The target was ribosomal silencing factor RsfS from Eubacteriales.

Target sequence: MEEYNLDIERLKNQVVEVLETKKAIDVEVIDVAKKTMLAEYFVIASGNTNVQVKALTEDVLLEVEKNVGVNPARIERDSLNRWNLLDYKDIVVHIFHQEDREFYQLEKLWHGPLTIDVVDS

Starting minibinder sequence: SVRRMARYIVRERVKIVRAVDEAGPDAPNPELDEMIEILLKIAERHPDVGPEERAYLLEVRRRRQ

Predicted structure:
């Protein structure tokens, strides 16, 4: 139980470190464990260009496999690299082009007091 | 694909909208109202990923106005 929680935190921290080191824009970690069944954390970040979004996506994939030993259970990629999703089960990583980050406003959907307890109770 | 991601998000969040609205249909809830607007914006860009969810969100917004 304690070791499992450390593995989630290690994965989350590695993803954030890669994104920050590679100059991703507005890296945000959202604790969603009480808000959805989909994951424990969402990590959301942006790139200025489609090329940067592609590079960030590939860098997360490579460095997480190298340093943590895991690959995503599911990858959803846009051919124009405007929104890529890496689903590591406990962590879901969203990498947006900055314009699409502003349009979709995903962080606002998971921010605030709307929790699973409200839904399930 | 972006369409699949949009459908996934809209479907999951509509479950939350429904539960919160049903728990307090007449209570002011600016956060719920904001979520409804964001989801409608997503659904309008991707209308084929959540037609039933879009219809529901429009009705909830109308009733809560």
């Amino acid at each position: 139980m304690e070791e499992y929680n450390l593995d989630i935190e290690r994965l989350k921290n590695q993803v954030v470190e890669v994104l920050e080191t590679k100059k991703a824009i507005d890296v945000e970690v959202i604790d969603v464990a009480k808000k959805t069944m989909l994951a424990e954390y969402f990590v959301i970040a942006s790139g200025n260009t489609n090329v940067q979004v592609k590079a960030l996506t590939e860098d997360v994939l490579l460095e997480v496999e190298k340093n943590v030993g895991v690959n995503p259970a599911r990858i959803e990629r846009d051919s124009l690299n405007r929104w890529n999703l890496l689903d590591y089960k406990d962590i879901v990583v969203h990498i947006f082009h900055q314009e699409d980050r502003e349009f979709y406003q995903l962080e606002k959907l998971w921010h605030g007091p709307l929790t699973i307890d409200v839904v399930d109770s | 694909s972006v369409r699949r991601m949009a459908r996934y998000i809209v479907r999951e969040r509509v479950k939350i909208v429904r539960a919160v609205d049903e728990a307090g249909p007449d209570a002011p809830n600016p956060e719920l109202d904001e979520m409804i607007e964001i989801l409608l914006k997503i659904a309008e860009r991707h209308p084929d990923v959540g037609p039933e969810e879009r219809a529901y969100l429009l009705e909830v917004r109308r009733r809560r106005q």

All structures and binding effects described here were computed by a prediction model, not measured in the laboratory.

## Mutant 1: Y8E

Y8, in the binder's first helix, rested against target L38. With glutamate there, the mutant ranked far better than the start and became the incumbent. E8 still touched L38 and added a salt bridge to target R74. The gain may have come from that charge pair, from shedding a bulky ring, or from both.

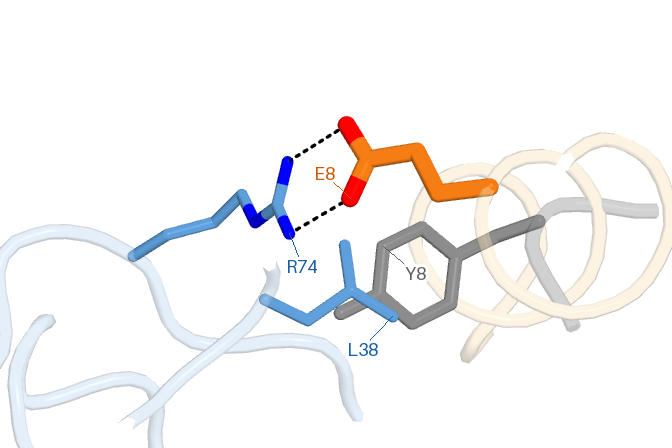
Y8E beside target L38 and R74, with the old side chain gray, the new one orange and target residues blue. Here and below, any dashes link polar atoms that lie close in one sampled model; the text follows the consensus of the predictions, so the two can differ.

## Mutant 2: A6L and R13L

In the first helix, A6 had no lasting target contact, while R13 touched target L109 and hydrogen-bonded to the K35 backbone. The pair was predicted to improve binding, and both replacements were kept. L6 reached target W83 and Y104, and L13 lay against L109 and W110. Extra nonpolar burial probably helped, though neither leucine was tested alone.

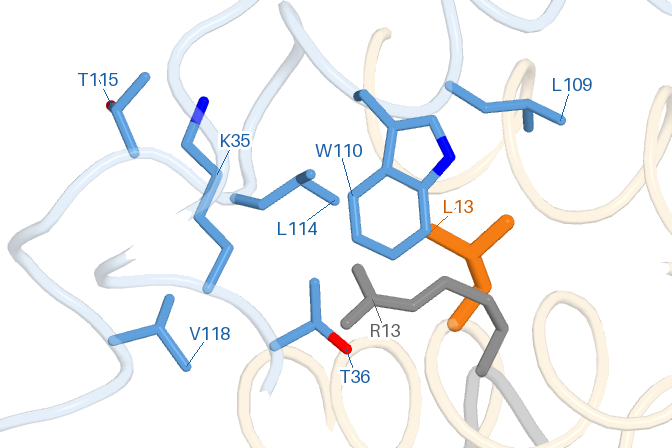
R13L among target residues including K35, L109 and W110.

## Mutant 3: I42A and H46Y

Binder I42, in the second helix, and H46, in the following loop, both touched target Y104, with H46 also hydrogen-bonding to it. Computed binding went down sharply, and the incumbent stayed. No reliable pose emerged, so new contacts could not be read. Shrinking one side chain while enlarging the other may have spoiled the fit around Y104.

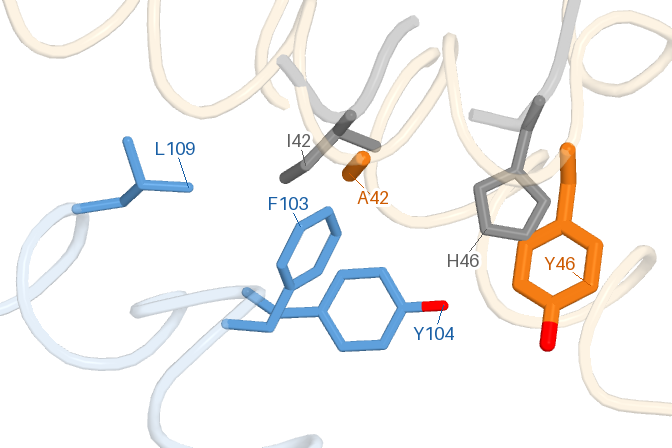
I42A and H46Y with target F103, Y104 and L109.

## Mutant 4: K41A

K41, in the second helix, lay against target F103 and hydrogen-bonded to its backbone and to Q105. The predicted effect of alanine was neutral, and it was not adopted. A41 retained only the F103 contact, suggesting that the lysine's hydrogen bonds added little net benefit.

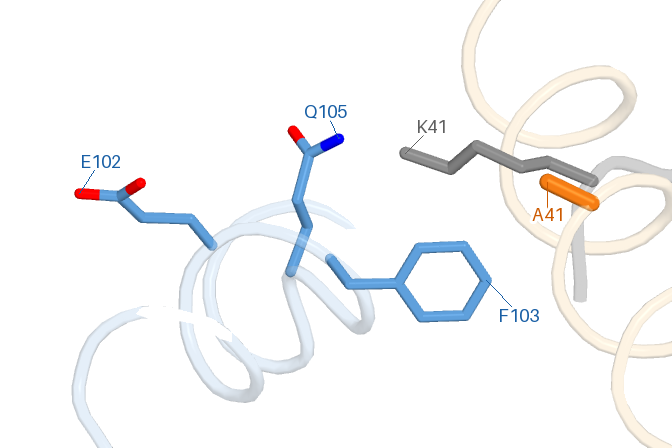
K41A beside target E102, F103 and Q105.

## Mutant 5: I16V and K41A

Here K41A, beside target F103 and Q105, was paired with a shortening of first-helix I16, which touched target L114. The mutant ranked worse than the incumbent and was dropped. A41 again met F103, but V16 had no stable partner. Since K41A alone had been neutral, valine's shorter reach was the likely cause.

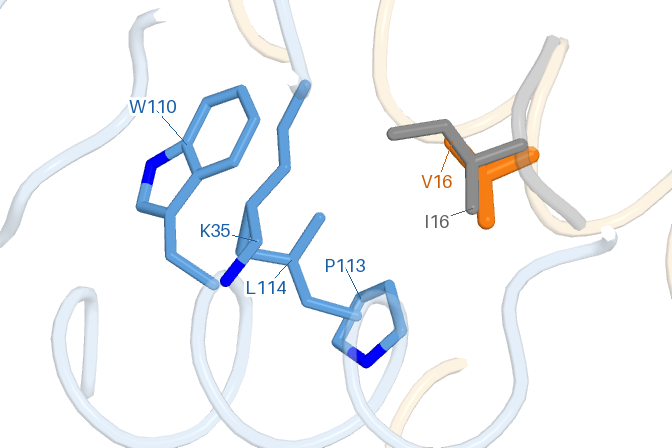
I16V with target K35, W110, P113 and L114.

## Mutant 6: S1D and L6Y

The binder's N-terminal S1 shared a backbone hydrogen bond with target R77, and L6 sat against target W83 and Y104. These replacements were expected to reduce affinity greatly and were discarded. D1 held no steady contact. Y6 kept both aromatic neighbours and hydrogen-bonded to Y104, but nearby contacts rearranged, with binder V2 losing W83 and binder M5 losing V92. Either the new charge or the larger ring could have unsettled this end of the helix.

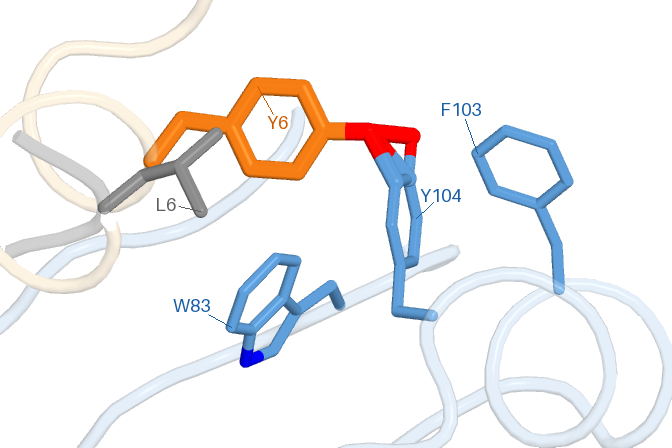
L6Y beside target W83, F103 and Y104.

## Mutant 7: S1E and L32I

S1, backbone-bonded to target R77, was replaced along with second-helix L32, which only grazed target P113. The predicted effect was negative, so neither was kept. E1 sat near the likewise negative target D78, and I32 made no lasting contact. Charge repulsion was a plausible cause, although L32I could have contributed.

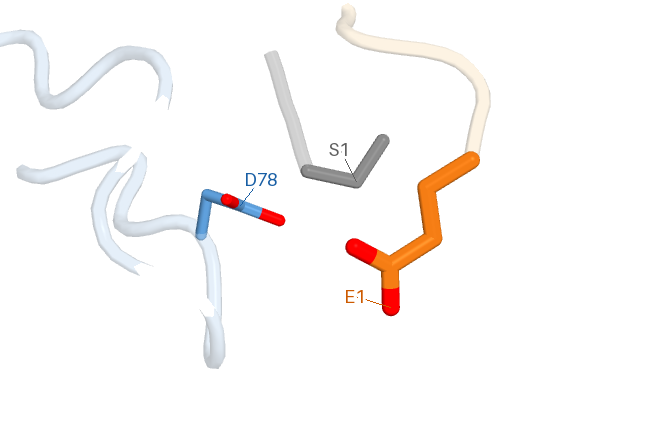
S1E near target D78, with the old binder laid onto the new pose.

## Mutant 8: E8L and A43L

Binder E8 touched target L38 and paired with R74, whereas second-helix A43 had no regular target partner. Computed binding went up, making this mutant the incumbent. L8 kept the L38 contact without the salt bridge, L43 stayed off the target, and binder L6 lost target Y104. The bridge thus looked dispensable, and position 8 may simply have suited side chains smaller than tyrosine. L43 might instead have helped within the binder, so the credit remained unassigned.

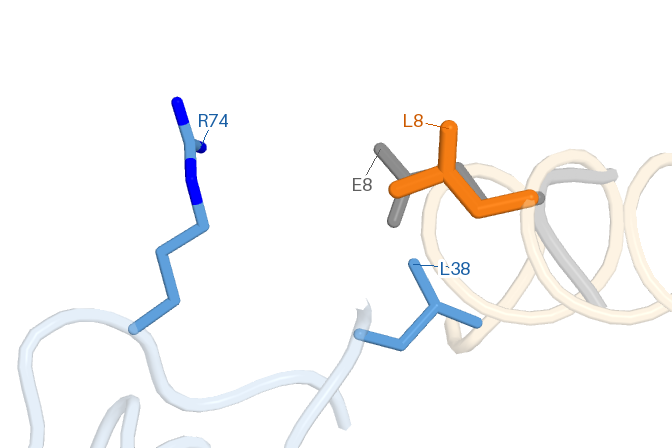
E8L beside target L38 and R74.

## Mutant 9: M5K and E34Y

First-helix M5 nestled against target L85 and V92, with a backbone hydrogen bond to E76. Second-helix E34 formed a salt bridge with target K108. The mutant ranked far worse and was set aside. K5 contacted target E76, W83 and L85 but not V92, while Y34 touched K108 and hydrogen-bonded to Q105. Binder S1, V2 and I16 also lost contacts. A charge in a nonpolar patch, the missing salt bridge, or both probably accounted for the drop.

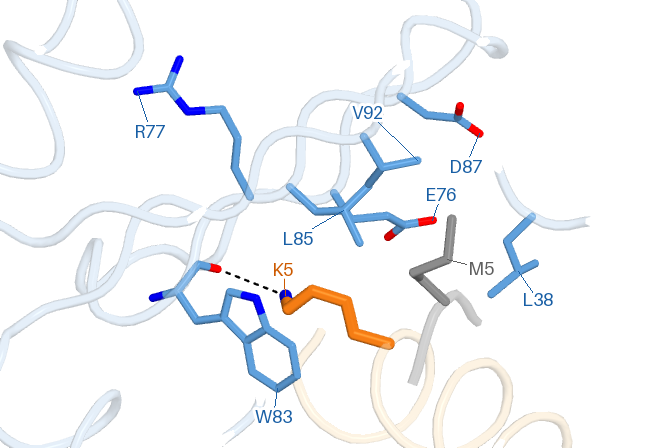
M5K among target residues including E76, W83, L85 and V92.

## Mutant 10: P28L and K41M

P28, in the loop between the helices, had no persistent target contact, while K41 engaged target F103 and Q105. Together the replacements were predicted to impair binding, and the incumbent stood. L28 found no partner, and M41 kept F103 without the hydrogen bonds. Alanine had lost those same bonds harmlessly, so the contacts did not explain this result.

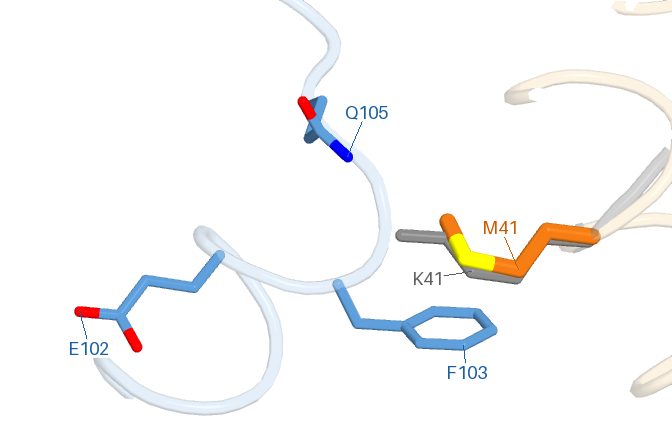
K41M beside target E102, F103 and Q105.

## Mutant 11: A23L

A23, late in the first helix, made no consistent contact with the target. Leucine left computed binding essentially unchanged and was not carried forward. L23 did reach target V119, but this peripheral contact apparently offered little.

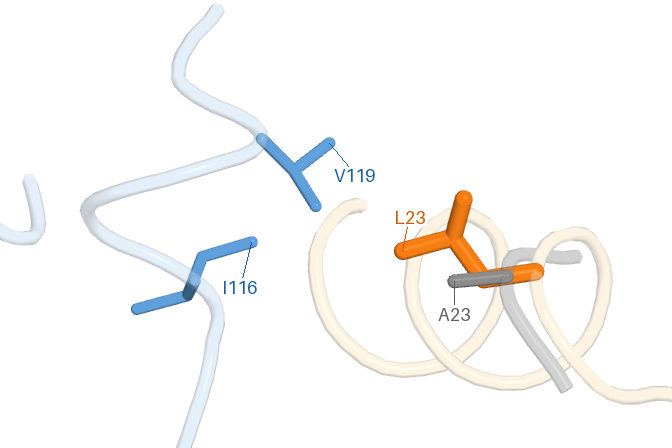
A23L with target I116 and V119.

## Mutant 12: A27L and I38Y

Binder loop residue A27 had no stable partner, whereas second-helix I38 fitted against target Q105, K108 and L109. The predicted effect was strongly negative, and both replacements were dropped. L27 remained unengaged, while Y38 touched L109 and hydrogen-bonded to the target's Y104 backbone. The pose shifted, separating binder E34 from K108 and binder I9 from W110. The ring may have been too large for the site, though it was not tested separately.

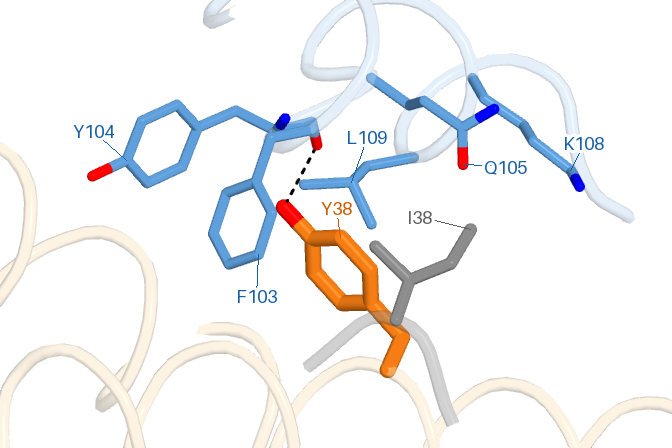
I38Y among target F103, Y104, Q105, K108 and L109.

## Mutant 13: A23E

Binder A23, still without a regular target contact, was changed to glutamate. This mutant ranked about level with the incumbent, which was retained. E23 also found no partner, consistent with a tolerant position outside the main interface.

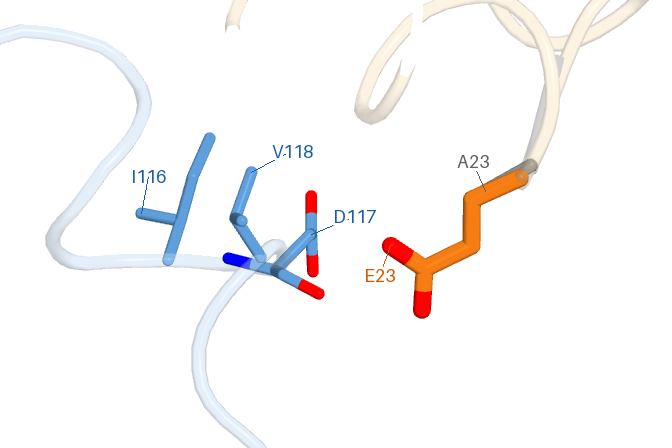
A23E with target I116, D117 and V118.

## Mutant 14: E12N and I42M

First-helix E12 hydrogen-bonded to target T36 and lay against T36 and L38, while binder I42 touched target Y104. The pair was expected to reduce affinity and was not kept. N12 merely brushed target T36, M37 and L38, and M42 spread across Y104, L106 and L109. Binder E31 gained contacts, but L6 lost target W83 and E34 lost target K108. Asparagine may have been too short to hold T36, or methionine may have disturbed the surrounding fit.

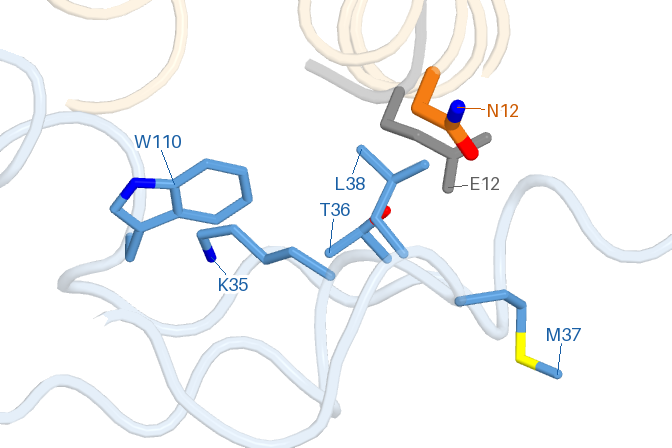
E12N among target residues including T36, M37 and L38.

## Mutant 15: R4M and I16R

In the first helix, R4 formed a salt bridge with target E76 while lying against the like-charged R74, and I16 touched target L114. Computed binding went down, leaving the incumbent in place. M4 made a backbone hydrogen bond to E76, and R16 bonded to the backbones of target K35, L114 and I116. Binder R3 gained contacts as S1 and V2 lost theirs. The new polar bonds perhaps failed to repay the lost E76 bridge and the cost of stripping water from arginine.

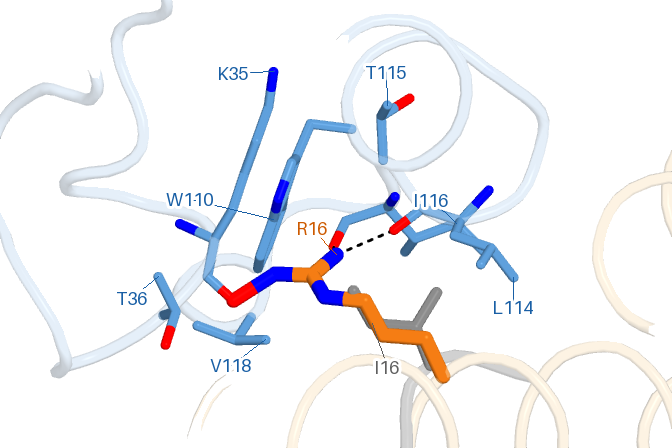
I16R among target residues including K35, L114 and I116.

## Mutant 16: P28L

Binder loop residue P28, which lacked a steady target partner, was replaced alone. No appreciable change in affinity was expected, and proline was retained. L28 made no lasting contact either. This pointed to K41M, alone or in combination, as the likely liability in mutant 10.

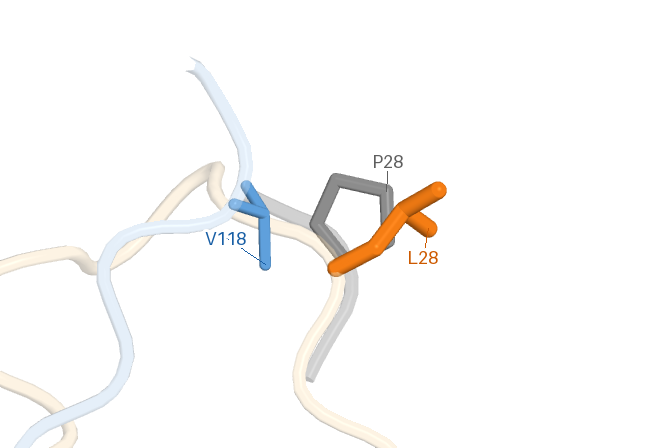
P28L with target V118.

## The final design and what the predictions favored

Mutant 8 was the best overall and ranked far better than the start. It carried A6L, Y8L, R13L and A43L, and its interface was predicted with confidence.

Final sequence: SVRRMLRLIVRELVKIVRAVDEAGPDAPNPELDEMIEILLKILERHPDVGPEERAYLLEVRRRRQ

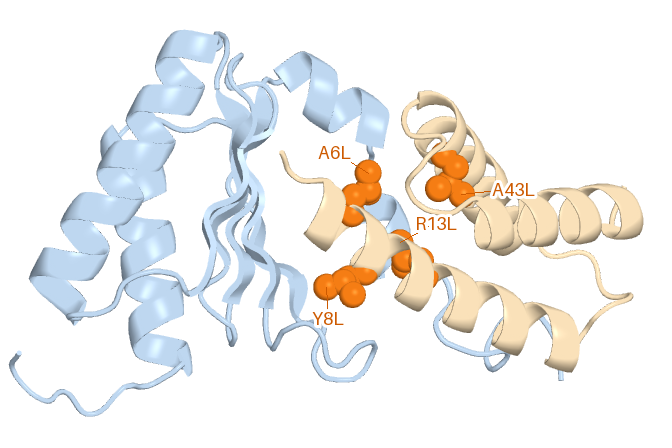
The final complex, with the target pale blue, the binder pale orange and side chains that differ from the start as orange spheres.

The predictions favored a largely aliphatic face on the binder's first helix: M5 against target L85 and V92, L6 against W83, L8 against L38, I9 and L13 at W110, and an I16 long enough to reach L114. On the second helix, I38 and L39 covered target L109, while I42 and the nearby loop's H46 met Y104.

Polar contacts bordered this face in the favored design, with binder S1 bonded to the target's R77 backbone, R4 to E76, E12 to T36, E34 to K108 and R45 to D100. Their individual worth was not isolated. Binder positions 23 and 28 tolerated the single replacements tried, and position 41 tolerated alanine.

The predictions disfavored designs with an acidic residue at binder position 1, lysine at 5, tyrosine at 6, 34, 38 or 46, or replacements of R4, E12, I16 or I42, although all of that evidence came from paired changes. Overall, they preferred well-fitted, medium-sized nonpolar side chains on the target's hydrophobic patches to larger or charged ones that brought extra hydrogen bonds.